User: How can a nanobody grip a site that mixes charged side chains with small alanines and glycine-rich loops? The target is a DUF5926 domain-containing protein from Frankiales.

Target sequence: MTSAYWCRMKERTHLRWVLPEAEDELLDALARLSVDRGLGLGPETRYVGSFRAHGLLVPVWDAPLDREAEAMEEPAVALRARLDEALATDQPLTAEQRRARSGLLSRQLTLN

Starting nanobody: EVQLVESGGGLVQAGGSLRLSCVASGITISGRSMAWYRQPPGNERDWVATIGRRVTAYADSVKGRFTVSRDNAKNTLYLQMNSLEPEDTATYYCWDYGTQIWGQGTLVTVSS

Backbone model:
């Protein structure tokens, strides 16, 4: 598990995950997961977007406000495993995956 | 309508084995990200295992004892549970990442 940060926001808890992969590789992997319907962390969570920090893409998920950070650790393990598989794939993105990638790019968050 | 129906739960002595099944209808499970969760009495649902297109991941508490798999021809997700412990007592649910639908659950009781 690399650098993951749990933040309580006004209405939701956010997981901000600083991942070491280059932006283009990470976006490709996220696009593959999006098409496979596997981009979420688990029940009642959703991918909300990403921002950039120090040249890296930082994806963000949300979860219910009362969700403890401890309860998010194992879902993050499951997501890391799926990301690793998607990053290891050598095949070009399909047309559907390229469309998903474009949608993910448009969901850039403003860092505060 | 998408439905997930779990079965295979029951009473078993510590050290024993059970195989849980989750039959899906309304979706084709091949290649989808799906998971098993469990809810111990009086507690929240905890992640147990996830299966993706070509990867599996497990909670630390079950790693080496439980195996998630699927039979695409029967549209069925499985959880093989070996070396069961009293702490494994819970209602087990299958869950689909894409639709976010739960099954109704199947109770597993592990006696000492």
């Amino acid at each position: 598990m690399t650098s993951a940060y749990w933040c309580r926001m006004k209405e939701r808890t956010h997981l901000r995950w600083v991942l070491p992969e280059a932006e283009d590789e990470l976006l490709d992997a996220l696009a593959r997961l999006s098409v496979d319907r596997g981009l979420g962390l688990g029940p009642e969570t959703r991918y909300v977007g990403s921002f950039r920090a120090h040249g890296l893409l930082v994806p963000v998920w949300d979860a219910p406000l009362d969700r403890e950070a401890e309860a998010m650790e194992e879902p993050a393990v499951a997501l890391r495993a799926r990301l690793d598989e998607a990053l290891a794939t050598d095949q070009p993105l399909t047309a559907e995956q390229r469309r998903a990638r474009s949608g993910l790019l448009s969901r850039q968050l403003t860092l505060n | 309508e998408v439905q997930l129906v779990e079965s295979g739960g029951g009473l078993v002595q510590a050290g024993g084995s059970l195989r849980l099944s989750c039959v899906a209808s309304g979706i084709t499970i091949s290649g989808r990200s799906m998971a098993w969760y469990r809810q111990p009495p009086g507690n929240e649902r905890d992640w147990v295992a996830t299966i993706g297109r070509r990867v599996t991941a497990y909670a630390d508490s079950v790693k080496g004892r439980f195996t998630v798999s699927r039979d695409n021809a029967k549209n069925t997700l499985y959880l093989q549970m070996n070396s069961l412990e009293p702490e494994d007592t819970a209602t087990y649910y299958c869950w689909d990442y894409g639709t976010q639908i739960w099954g109704q659950g199947t109770l597993v009781t592990v006696s000492s």

Model: It has to accommodate both kinds of charge while fitting closely where the target offers little side chain. Structures and outcomes here all come from computation, not experiment. Numbering runs sequentially along each chain, without an antibody scheme.

User: The first candidate makes G31A in the binder's CDR1 and R53D in CDR2. G31 grazes target D36, and R53 forms a salt bridge with it. Do the edits raise predicted binding?

Model: They do, and this becomes the parent sequence. A31 brushes target R37, while D53 pairs with R37 and makes a backbone hydrogen bond to E85. The reversed charge finds a new partner, but neither edit can be credited alone.

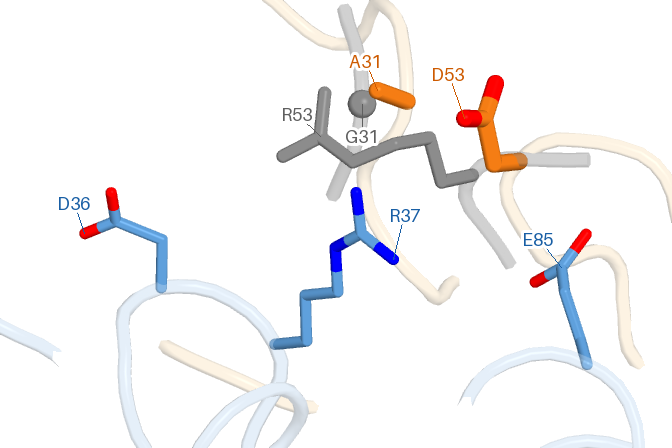
R53D and G31A near target D36, R37 and E85, with old side chains gray, new ones orange and target residues blue. These views use one predicted model apiece and draw its polar contacts as dashes; the description keeps to bonds found in a majority of the models.

User: Binder T50, in CDR2, packs against target A78 and R82. What does T50S do to predicted binding?

Model: It weakens it. S50 only skims A78, and binder D53 loses its salt bridge and sits near the like-charged target E85. Removing the methyl may let the loop settle less favorably.

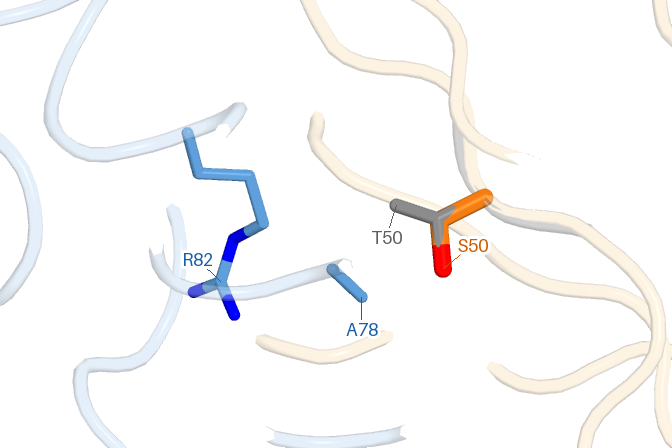
T50S beside target A78 and R82.

User: Binder V55, in CDR2, rests on target A81 and E85, and W95, in CDR3, on G42 and P43. Would V55R with W95Q be preferred over the parent sequence?

Model: No, the parent is strongly favored, and the candidate has no reliable modelled pose. Both edits replace hydrophobic packing groups with polar ones, so either could be responsible.

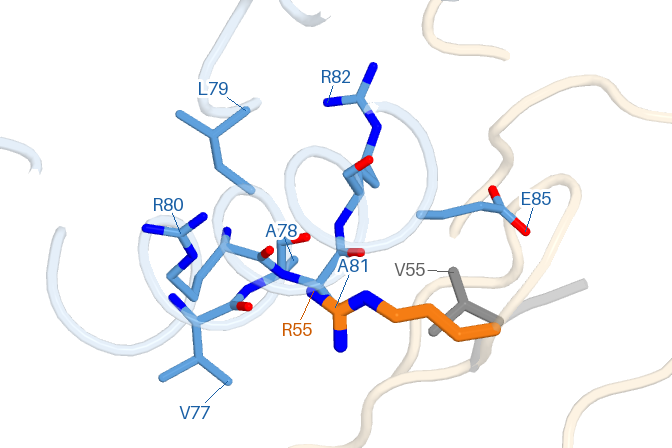
V55R laid onto the parent's pose, near target A81, R82 and E85.

User: Binder T50 lies against target A78 and R82, and D53 pairs with R37. Predicted gain, loss or no change from T50S with D53R?

Model: Gain, and both edits carry forward. S50 lightly touches A78 and R82, R53 regains the salt bridge to D36, and binder S33 forms a backbone hydrogen bond with D36. This differs from the T50S candidate only at position 53, so arginine is favored over aspartate there, at least alongside S50.

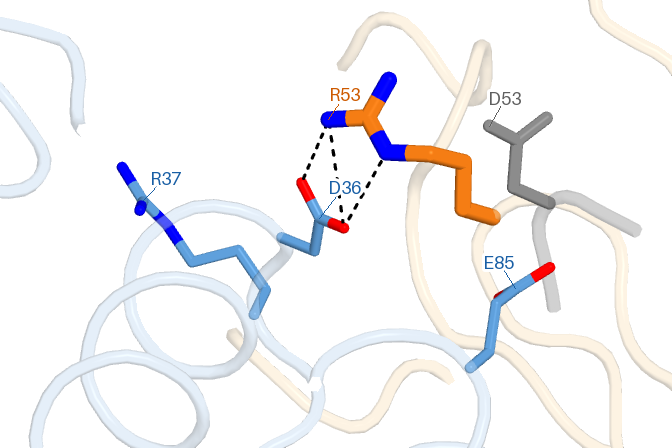
D53R among target D36, R37 and E85.

User: Binder A59, in CDR2, grazes target E74. Y97, in CDR3, packs on G40 and R82 and hydrogen-bonds to R82. Is A59P with Y97S expected to hold the target more tightly?

Model: Seemingly not; the predicted grip loosens greatly, with no dependable pose. Serine removes the aromatic ring and proline constrains the backbone, and either might cause this.

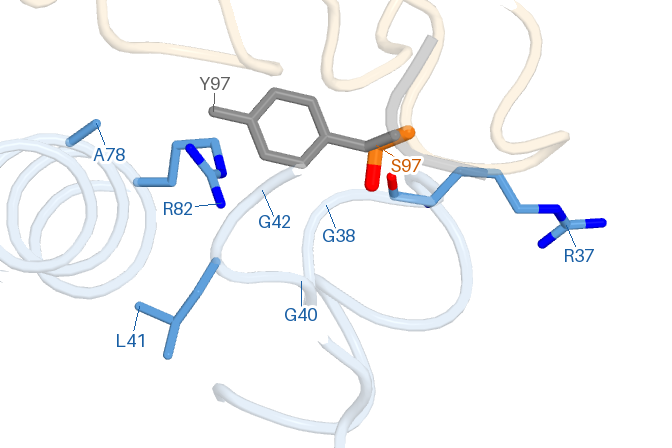
Y97S laid onto the parent's pose, near target G40 and R82.

User: Binder V55 packs against target A81, R82 and E85, and A59 just reaches E74. Does V55M with A59V raise predicted binding?

Model: It doesn't; it lowers it sharply. M55 keeps valine's contacts and V59 packs on E74, but binder A57 leaves target A78 and binder D60 loses its backbone hydrogen bond to E74. The added bulk may shift this stretch along the helix.

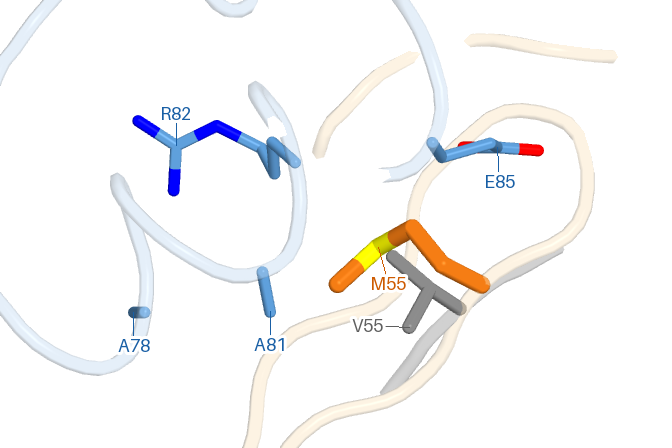
V55M against target A81, R82 and E85.

User: Binder G52, in CDR2, makes slight contact with target R82. What does G52S do to modelled binding?

Model: It weakens it greatly, leaving the placement uncertain. So faint a contact explains little; the loop may need glycine's small size or backbone freedom.

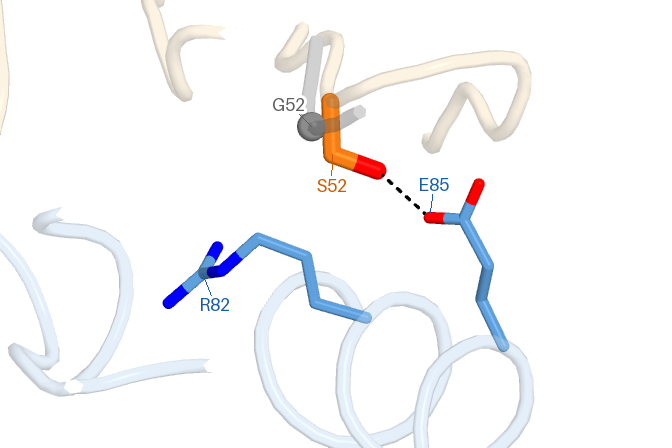
G52S near target R82 and E85.

User: Binder R32, in CDR1, lies against the like-charged target R37, and V55 against A81, R82 and E85. Would R32G with V55Y be preferred?

Model: No, the parent is predicted to bind far better. G32 merely brushes D36, Y55 packs only on R82, and binder R54 loses its backbone hydrogen bond to E85. Tyrosine may fit the helix poorly, though removing R32 could also matter.

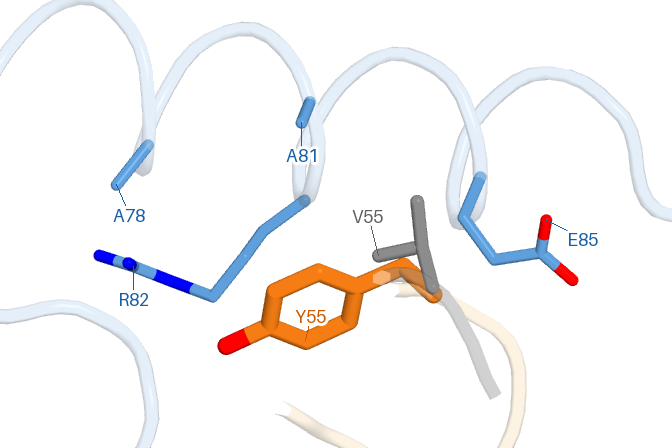
V55Y beside target A81, R82 and E85.

User: Binder Y97 spans target G40 and R82. Predicted gain, loss or no change from Y97R?

Model: A large loss, with no trustworthy pose. Arginine gives up the aromatic ring and would bring positive charge near target R37 and R82, probably a poor exchange.

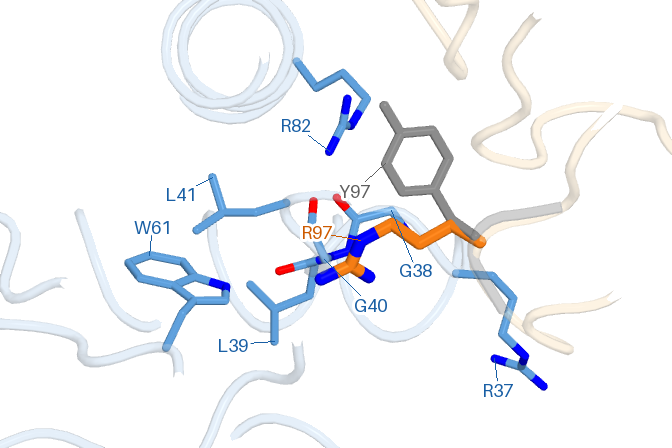
Y97R laid onto the parent's pose, near target R37, G40 and R82.

User: Binder A57, in CDR2, packs against target A78. Is A57S expected to hold on more tightly?

Model: Seemingly yes, and it joins the parent sequence. S57 still packs on A78, and binder framework residue W47 now also reaches target P75. No new hydrogen bond to the target appears, so a subtle change in seating may explain the gain.

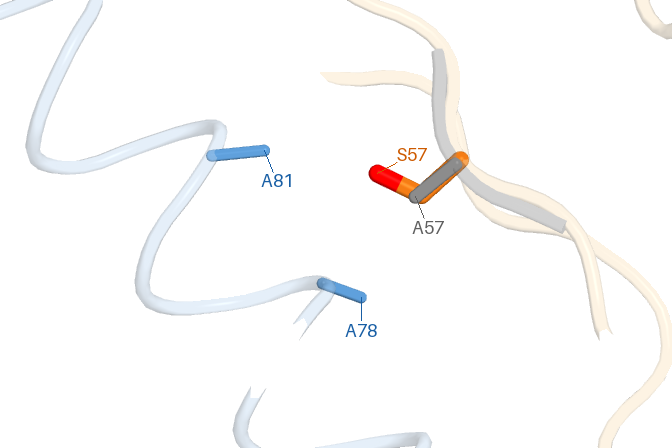
A57S beside target A78 and A81.

User: Binder S33, in CDR1, shares a backbone hydrogen bond with target D36, and Y97 contacts G40 and R82. Does S33T with Y97L raise predicted binding?

Model: It doesn't; it lowers it steeply, and no convincing complex emerges. Leucine lacks tyrosine's flat ring and hydroxyl, while threonine might crowd the backbone pairing. Their effects can't be separated.

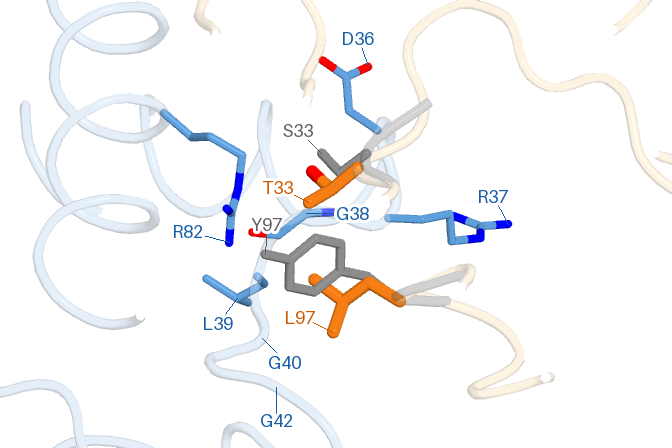
Y97L and S33T laid onto the parent's pose, near target D36, G40 and R82.

User: Binder V55 covers target A81, R82 and E85. What does V55S do to computed binding?

Model: It weakens it severely. S55 adds a hydrogen bond to E85 but stops packing on A81 and R82, and binder W47 loses target P75. Well-fitted nonpolar contact seems worth more here than an extra polar bond.

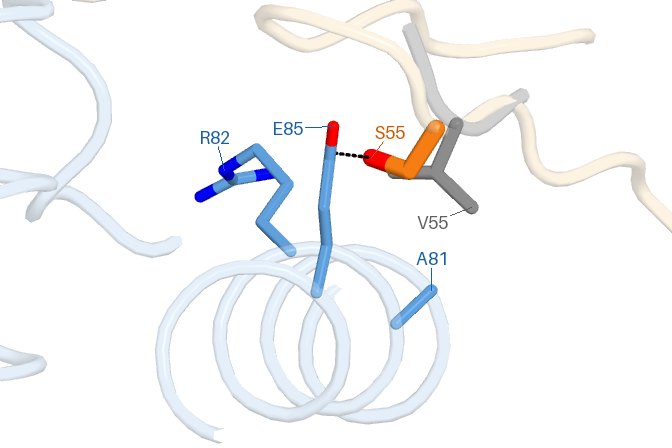
V55S beside target A81, R82 and E85.

User: Binder R54, in CDR2, makes a backbone hydrogen bond to target E85, and G98, in CDR3, grazes R37. Would R54P with G98K be preferred?

Model: No, the predictions favor the parent by a wide margin and cannot place this candidate reliably. Proline has no backbone NH to donate, and lysine adds bulk and positive charge near R37. Either could hurt.

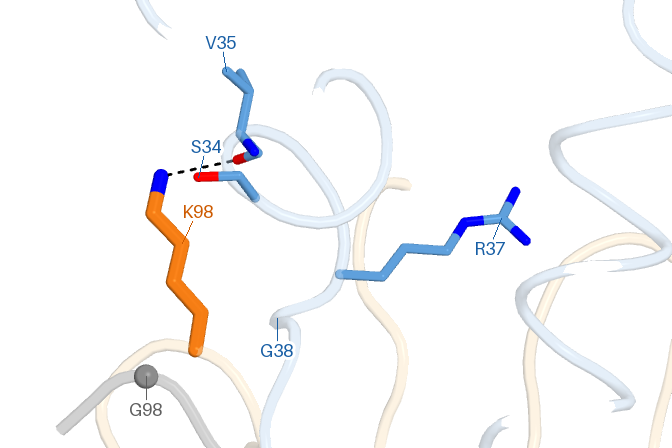
G98K near target R37 and G38.

User: Binder S50 lightly touches target A78 and R82, and Y97 meets G40 and R82. Predicted gain, loss or no change from S50Y with Y97H?

Model: A heavy loss, and the pose is unresolved. Tyrosine may be too large at position 50, or histidine too short to reproduce Y97's contacts.

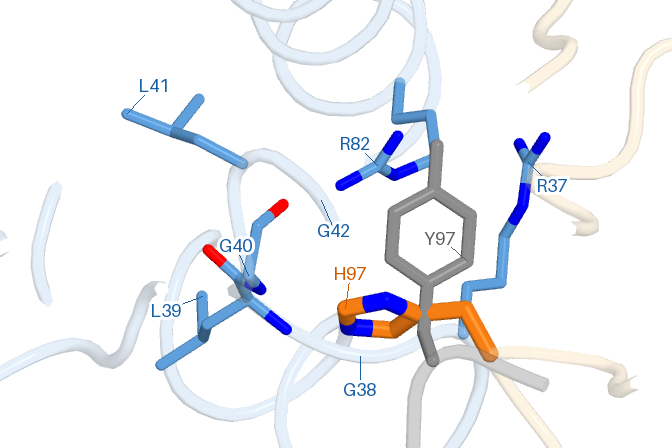
Y97H near target G40 and R82.

User: Binder R32 packs against target R37, positive beside positive. Is R32D expected to hold on more tightly?

Model: Seemingly not; the modelled grip loosens drastically. D32 keeps the packing and forms a salt bridge with R37, so these contacts don't explain the result. The neighboring target D36 might disfavor another acid.

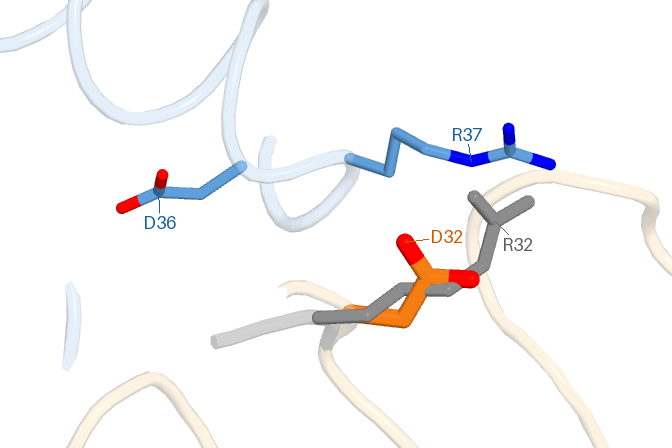
R32D beside target D36 and R37.

User: Binder Y97 packs on target G40 and hydrogen-bonds to R82. Does Y97W raise predicted binding?

Model: It doesn't; it lowers it greatly, leaving no credible pose. Aromaticity alone appears insufficient, and tyrosine's particular shape and hydroxyl probably matter.

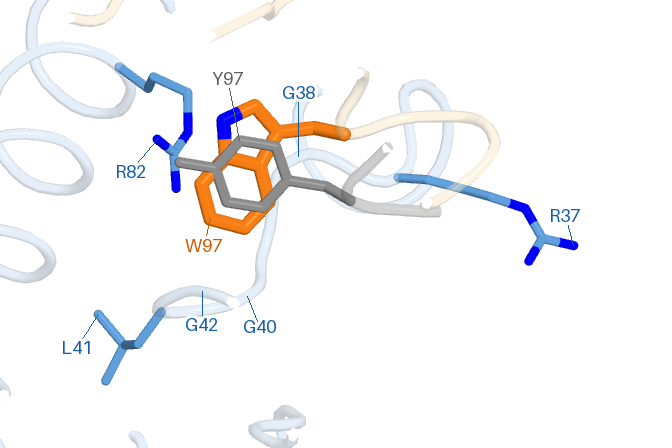
Y97W near target G40, G42 and R82.

User: Binder V55 sits on target A81, R82 and E85, and G98 skims R37. What do V55T and G98S do to predicted binding?

Model: They weaken it greatly, and the docking becomes uncertain. Threonine keeps valine's shape but adds polarity, while serine may restrict the CDR3 backbone. The cause could be either.

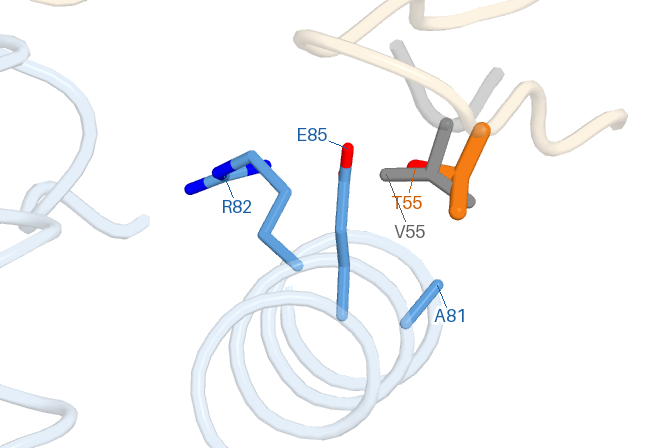
V55T near target A81, R82 and E85.

User: Binder R53 forms a salt bridge with target D36, and G98 lies at the edge of R37. Would R53K with G98W be preferred?

Model: No, the parent is expected to bind much better, and the candidate lacks a settled pose. Lysine keeps the charge but not arginine's hydrogen-bonding geometry, and tryptophan may not fit where glycine does. Neither edit is tested alone.

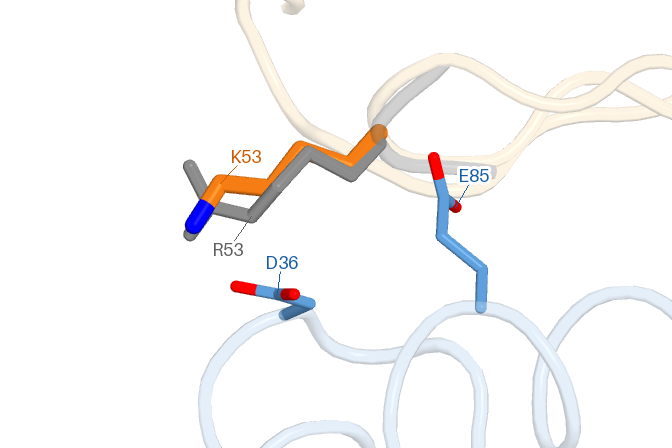
R53K near target D36 and E85.

User: Which design is best overall?

Model: The one carrying G31A, T50S and A57S, with R53 restored. It has a confidently modelled interface and is predicted to bind far better than the start.

Final nanobody: EVQLVESGGGLVQAGGSLRLSCVASGITISARSMAWYRQPPGNERDWVASIGRRVTSYADSVKGRFTVSRDNAKNTLYLQMNSLEPEDTATYYCWDYGTQIWGQGTLVTVSS

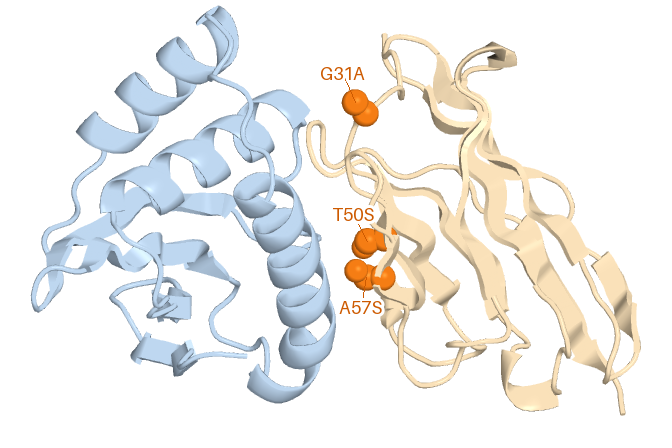
The whole final complex, with the target pale blue, the binder pale orange and side chains that differ from the start as orange spheres.

User: What does this target want from a binder?

Model: The predictions favor tyrosine at binder position 97, against target G40 and R82, and compact, nonpolar valine at 55, against A81, R82 and E85. Every candidate replacing either fares far worse, though many carry a second edit. They also favor glycine at 52, serine over alanine at 57, and arginine at 53 facing target D36, alongside a small residue at 50.

In the model, binder Y37, W95 and W102 pack on target P43, and W47 lies against E74, P75 and A78. Binder S33, R54, D60 and Q100 add hydrogen bonds involving backbone atoms. None of these positions is tested alone, and G98, though best kept on this evidence, is only changed in paired edits.

The predictions discourage aspartate at 32, serine at 52 and, less certainly, added bulk along the target helix. Above all, they argue against choosing an edit just for a new salt bridge or hydrogen bond: R32D and V55S each make one, and both are computed to bind much more weakly.